# Designing a nanobody against a Bacteroidales HEAT repeat protein

The target is a HEAT repeat domain-containing protein from Bacteroidales.

Target sequence: MDNKINEIEKINLQNDEDLVLLENYISTLPLNKELLIALFNLLERYPNFNFGEPGRVIHLMERYENNIYAPLLFDSLKRKPTKYTLWMLNRYLNSIPEEEQKEGIDLLKEIVAKDSNPEIVDEAIFFLQDYL

Starting nanobody, numbered sequentially rather than by an antibody scheme: QVQLQESGGGLVEAGGSLRLSCLGSGLITNFLIVGWFRQAPGKEREFVASIAIYSGRTNYADSVKGRFTISRDNAKNTVYLQMSSLKPEDTAVYYCAGMLVDADNVWGQGTQVTVSS

Predicted starting complex, target first:
Amino acid sequence: MDNKINEIEKINLQNDEDLVLLENYISTLPLNKELLIALFNLLERYPNFNFGEPGRVIHLMERYENNIYAPLLFDSLKRKPTKYTLWMLNRYLNSIPEEEQKEGIDLLKEIVAKDSNPEIVDEAIFFLQDYL
Amino acid sequence: QVQLQESGGGLVEAGGSLRLSCLGSGLITNFLIVGWFRQAPGKEREFVASIAIYSGRTNYADSVKGRFTISRDNAKNTVYLQMSSLKPEDTAVYYCAGMLVDADNVWGQGTQVTVSS
Repeated sequence: MDNKINEIEKINLQNDEDLVLLENYISTLPLNKELLIALFNLLERYPNFNFGEPGRVIHLMERYENNIYAPLLFDSLKRKPTKYTLWMLNRYLNSIPEEEQKEGIDLLKEIVAKDSNPEIVDEAIFFLQDYL
Repeated sequence: QVQLQESGGGLVEAGGSLRLSCLGSGLITNFLIVGWFRQAPGKEREFVASIAIYSGRTNYADSVKGRFTISRDNAKNTVYLQMSSLKPEDTAVYYCAGMLVDADNVWGQGTQVTVSS
């Protein structure tokens, strides 16, 4: 069991059926930190794959307690922002008090200022508007 | 280079039973999860059932819950789909598929199941 969770980040996703198999598989696993790390790495590996709106993978990731979820989400965004992780950041910020939102808002501003991918910058600007 | 091969399809009357097999050319313990999908003529391929190889935990589409049972036999290197209370709507080509680490998923070539009224 221990090494199988880390292997999730290395699977290949080509179509919706692959996603169904992944979703069913991860639903059988314990919700530990290693799984969440692997899923963030998977999202970064597949930035353009359709995981849903947001879908079972993202919903599972959001079930983690914030003291585990938020640091890993922020680390993922610092490594490689994706449309899904930006959306997850916005959902996270909406779930916490305004006085706790500064770090996430600053991260959005940093992404707007520094990221070279215009689609990522546009998405970050879209979410940032809610906090201006 | 693991391959999957389905067998056990055929013609069966409504209300009948059929058992499909998915045999691996390599060890099925190399898969994280094995599943069955089906495709009726003119329709999109849809999920039927899956089994996580190590835990044995299963998932089923709502349309087959209570009628189909997925199982594995690691010694025979095979995943089974036991189908009961079959309906004409179950008529389809049935495919097994397995998820591997660091490789593309593996699909069988399919086996025809035809349920006559």

Every structure and every change in binding here is a computer prediction, not a measurement.

## Round 1: I33L/N59S

The binder's I33, in CDR1, packs against target L21, N24 and Y25, while its N59, in CDR2, rests on N24. Would I33L/N59S tighten or loosen the grip on the target?

Prediction: Loosen it. No reliable bound arrangement emerges. Leucine branches differently from isoleucine and may fit less well, but either mutation could be responsible.

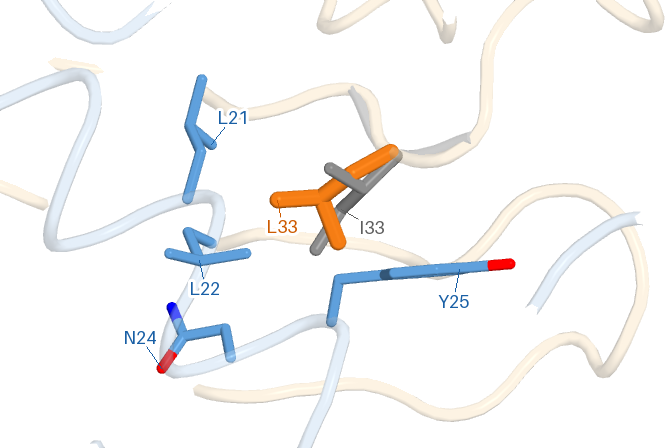
I33L overlaid on the parent's pose near target L21, N24 and Y25, with the old side chain gray, the new one orange and target residues blue. Here and below, any dashes link polar atoms that lie close in one sampled model; the text follows the consensus of the predictions, so the two can differ.

## Round 2: N59Y

N59Y puts a large aromatic ring where the binder's asparagine meets target N24. Does it leave binding intact?

Prediction: No, it impairs binding. The model finds no convincing placement, perhaps because tyrosine is too long for the space beside this helix.

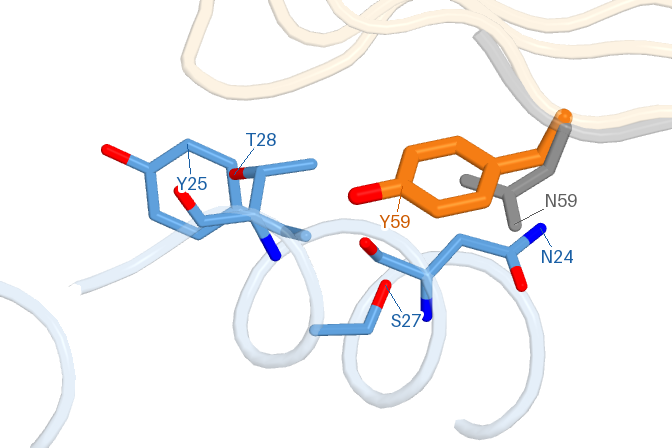
N59Y overlaid on the parent's pose near target N24, Y25, S27 and T28.

## Round 3: M99L

The binder's M99, in CDR3, lies against hydrophobic target residues I11, L21 and L22. What verdict would you give M99L?

Prediction: Favourable; binding goes up sharply. L99 packs against target D18, L21 and L22, and binder N105 gains a hydrogen bond to the backbone of target N12. Leucine is less flexible than methionine and probably settles into this patch at lower cost. M99L joins the parent sequence, the best design so far.

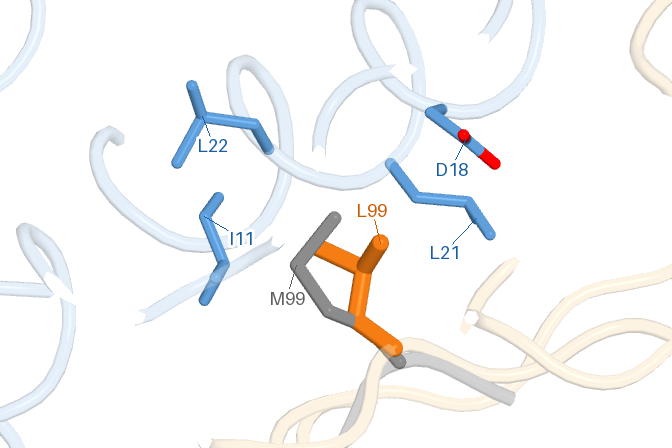
M99L with target I11, D18, L21 and L22.

## Round 4: G35S/G98A

Binder G35 in CDR1 and G98 in CDR3 only graze target L21. Does G35S/G98A reduce how well the binder holds on?

Prediction: Yes, the hold is greatly reduced. The complex is no longer modelled with confidence. One or both glycines may leave room that L21 needs.

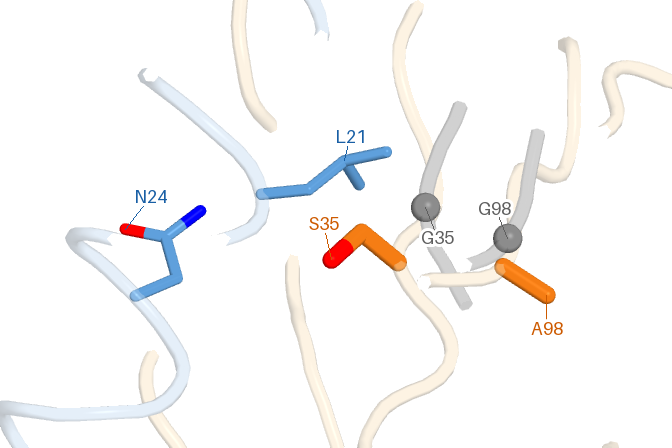
G35S/G98A with target L21 and N24.

## Round 5: Y54W/D102M

Binder Y54, in CDR2, packs against target K4 and hydrogen-bonds to it. D102, in CDR3, makes a backbone-to-backbone hydrogen bond with target K10. Does Y54W/D102M reduce affinity?

Prediction: Yes, affinity seems to decrease. W54 keeps the packing without the hydrogen bond, while M102 keeps the backbone bond and adds packing on K10. Greasy side chains may suit these lysines poorly, though the two effects cannot be separated.

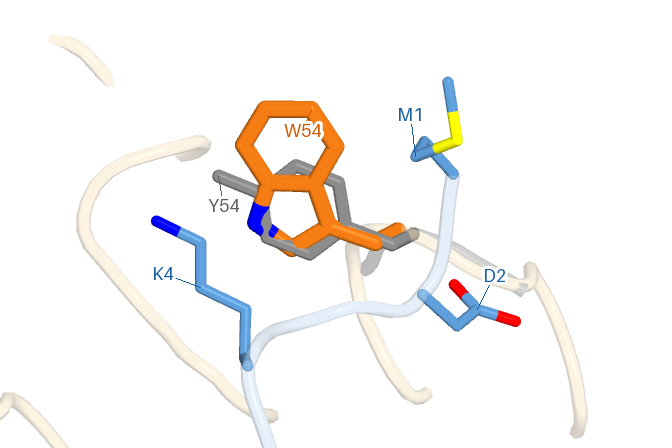
Y54W with target M1, D2 and K4.

## Round 6: L32W

The binder's L32, in CDR1, leans on target Y25. Would L32W tighten or loosen the grip?

Prediction: Loosen it, and by a lot. No dependable binding mode is found. Tryptophan's double ring is probably too bulky to sit beside Y25.

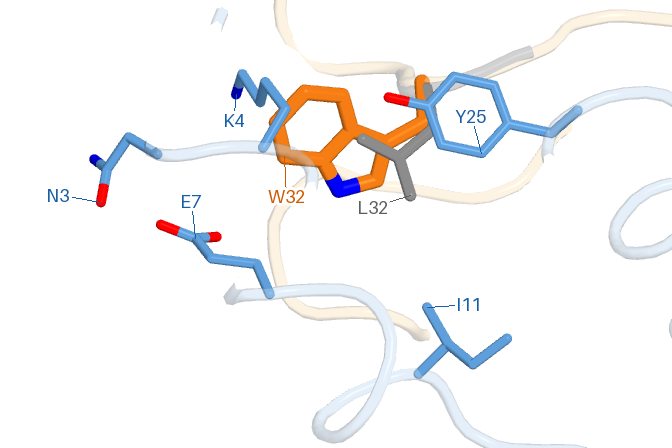
L32W overlaid on the parent's pose near target K4, E7, I11 and Y25.

## Round 7: A52G

Binder A52, in CDR2, also touches target Y25. Does A52G leave binding intact?

Prediction: No, it impairs binding. G52 makes no lasting contact with the target. Removing the methyl group may leave a gap or make the loop too flexible.

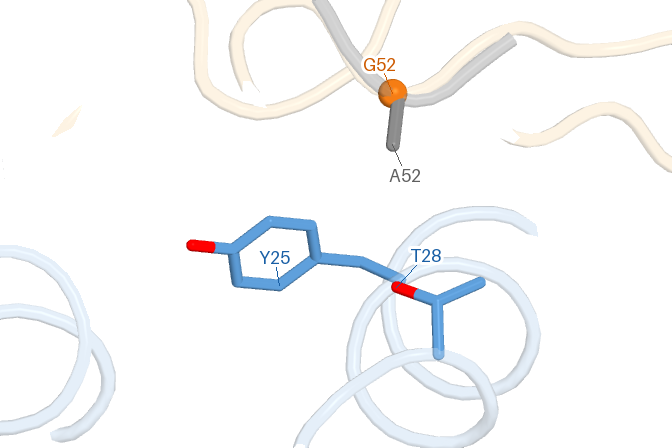
A52G with target Y25 and T28.

## Round 8: N105T

The binder's N105, in CDR3, packs against target D18 and hydrogen-bonds to both D18 and the backbone of N12. How would you judge N105T?

Prediction: Favourable; binding goes up. T105 keeps only the hydrogen bond to D18. Binder L32 and L99 both gain contact with target I11, while three binder contacts lapse: F37 with V20, A52 with Y25 and L99 with D18. The compact threonine may let the loops settle closer around I11. N105T is carried forward.

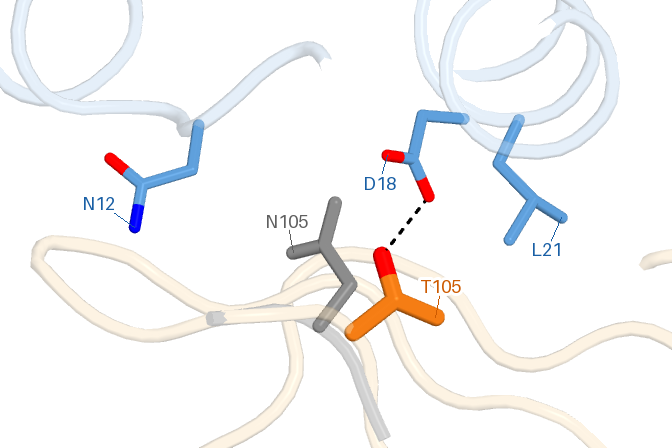
N105T with target N12, D18 and L21.

## Round 9: A52P/A97F

Binder A52 now rests on target T28, and A97, at the base of CDR3, just brushes target L21. If I may ask, does A52P/A97F weaken the hold?

Prediction: Yes, severely. The model cannot place the binder reliably. Proline could distort CDR2, phenylalanine could crowd L21, or both.

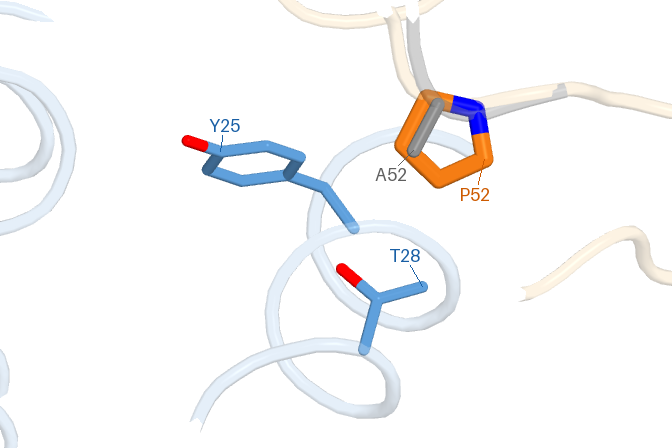
A52P overlaid on the parent's pose near target Y25 and T28.

## Round 10: N59H

Binder N59 still lies against target N24. Does N59H reduce affinity?

Prediction: No, affinity seems steady. H59 keeps that contact and hydrogen-bonds to target S27, but binder A52 loses touch with T28 and Y54 loses its bond to K4. Gains and losses may cancel, and the smaller ring apparently fits where tyrosine did not. The parent sequence stays.

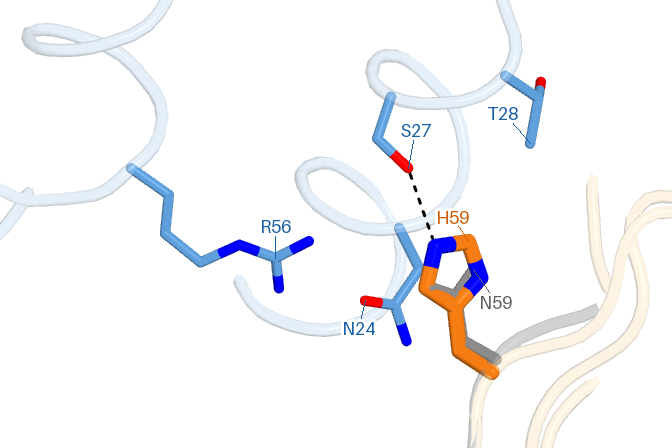
N59H with target N24, S27, T28 and R56.

## Round 11: N59S

Now N59S alone shortens the binder side chain that touches target N24. Would it tighten or loosen the grip?

Prediction: Neither, likely. S59 still reaches N24, although binder A52 loses contact with target T28. This casts suspicion on I33L in round 1, without proof, since the parent sequence has changed in between. N59 is retained.

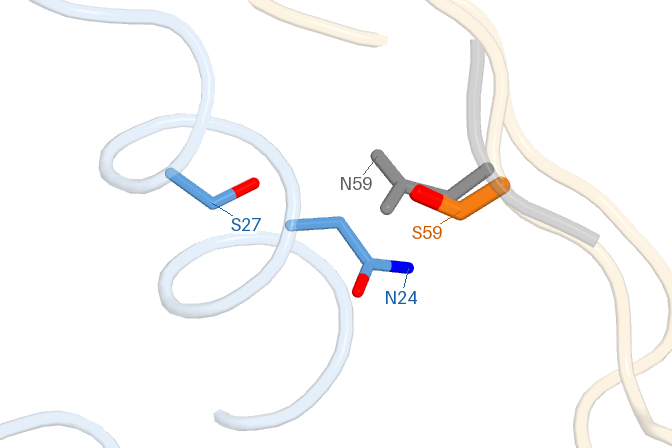
N59S with target N24 and S27.

## Round 12: S50D

The binder's S50, in CDR2, hydrogen-bonds to target N24. Does S50D leave binding intact?

Prediction: Yes, essentially untouched. D50 also bonds to N24 and adds packing against L21 and N24. The cost of partly burying a charge may offset the extra contact. S50 stays.

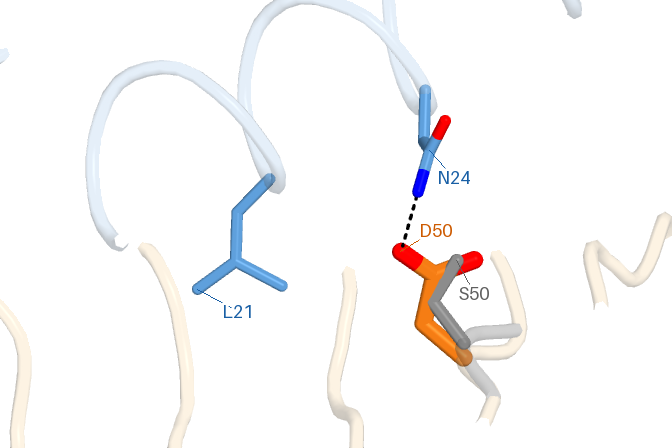
S50D with target L21 and N24.

## Round 13: S50H

S50H places an imidazole ring at that same hydrogen bond between binder S50 and target N24. What is your verdict?

Prediction: Unfavourable; binding goes down steeply. No trustworthy complex results. A site that accepts serine and aspartate probably lacks room for a ring.

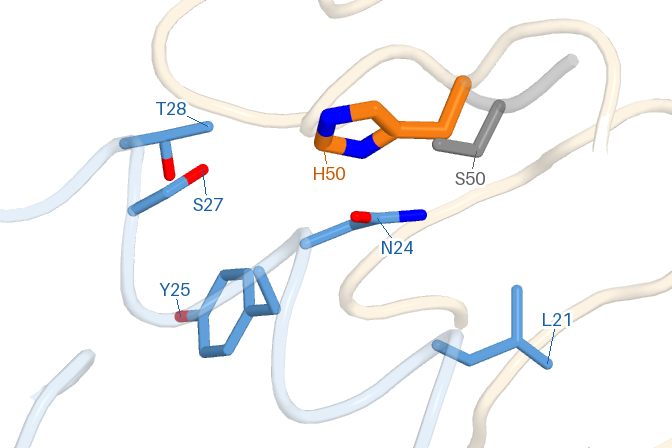
S50H with target L21, N24, Y25, S27 and T28.

## Round 14: L32Y

Binder L32 now packs against target K4, I11 and Y25. Does L32Y lessen the binder's hold?

Prediction: Yes, the hold is reduced. Y32 keeps the packing on K4 and Y25 and hydrogen-bonds to E7 and the K4 backbone, but loses I11. Taken with L32W, this suggests that leucine's fit is worth more than a ring, even one bringing new hydrogen bonds.

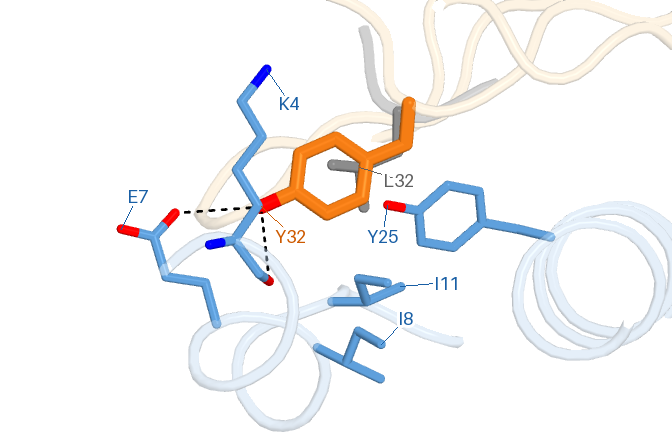
L32Y with target K4, E7, I8, I11 and Y25.

## Round 15: Y54S

Binder Y54 offers target K4 both packing and a hydrogen bond. Does Y54S reduce affinity?

Prediction: No, affinity seems steady. S54 has no consistent contact with the target, so the tyrosine apparently contributes little, and its lost hydrogen bond is unlikely to explain round 5. The parent sequence is unchanged.

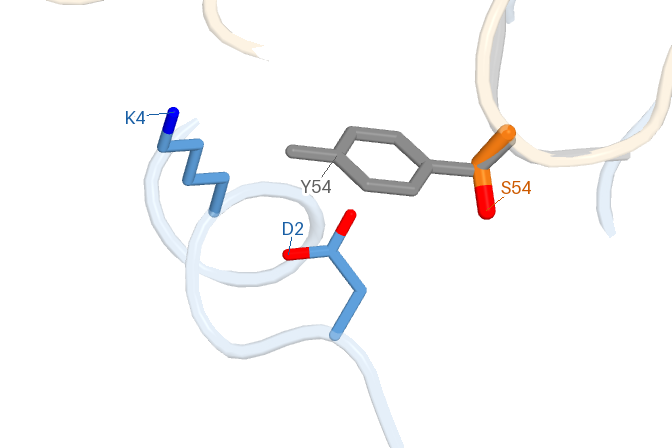
Y54S with target D2 and K4.

## Round 16: Y54D/R57N

In CDR2, binder Y54 contacts target K4 and binder R57 lies against target T28. Would Y54D/R57N tighten or loosen the grip?

Prediction: Tighten it. D54 packs against K4 and forms a salt bridge with it, while N57 keeps the T28 contact and binder A52 loses its own. The charge pair may help, as may removing arginine's positive charge, but neither mutation is tested alone. Both enter the parent sequence.

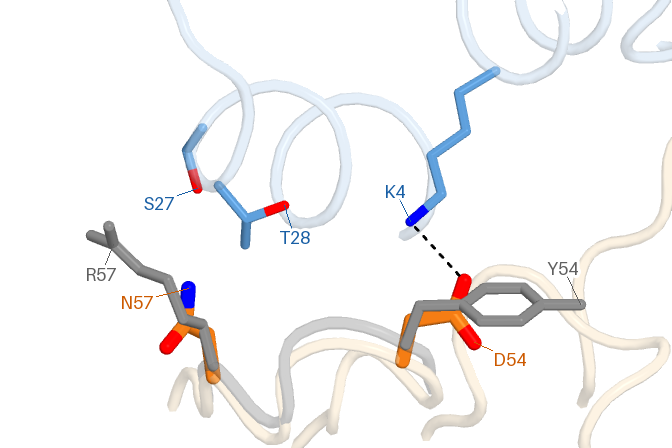
Y54D/R57N with target K4, S27 and T28.

## Round 17: D102G

Binder D102 meets target K10 through a hydrogen bond between their backbones. Does D102G leave binding intact?

Prediction: Yes, essentially untouched. G102 makes the same bond, which needs no side chain. D102 is retained.

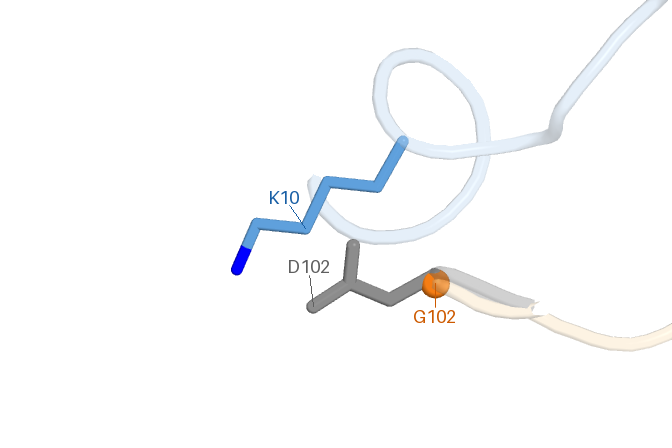
D102G with target K10.

## The final design

The best design comes from round 16 and carries Y54D/R57N/M99L/N105T. Its interface is modelled confidently, and it is predicted to bind far better than the starting nanobody.

Final sequence: QVQLQESGGGLVEAGGSLRLSCLGSGLITNFLIVGWFRQAPGKEREFVASIAIDSGNTNYADSVKGRFTISRDNAKNTVYLQMSSLKPEDTAVYYCAGLLVDADTVWGQGTQVTVSS

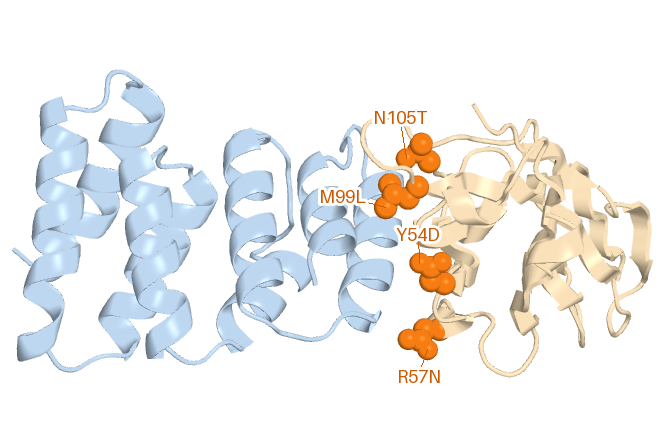
The final complex, with the target pale blue, the binder pale orange and the mutated side chains as orange spheres.

## What this target wants from a binder

The predictions favor aliphatic side chains on the hydrophobic patch formed by target I11, L21, L22 and Y25. That means leucine at binder position 99, the largest single gain, with L32 and I33 retained. Framework residues F37, F47 and W107 extend the packing over target E17, V20 and L21.

Around this patch, they favor compact polar partners: T105 for target D18, serine or aspartate at 50 for N24, and D54 opposite K4, together with N57 on T28. In the final model, binder R45 also forms a salt bridge with target E17, V101 packs against E7 and K10, and residues 102 to 104 hydrogen-bond to K10 and N12, partly through the backbone. Position 59 tolerates asparagine, serine or histidine, and 102 tolerates glycine.

The predictions argue against rings at binder positions 32 and 50, tyrosine at 59 and glycine at 52. Positions 35, 97 and 98, close to target L21, are best kept small, though that evidence comes only from paired mutations. Throughout, a snug fit appears to matter more than additional hydrogen bonds.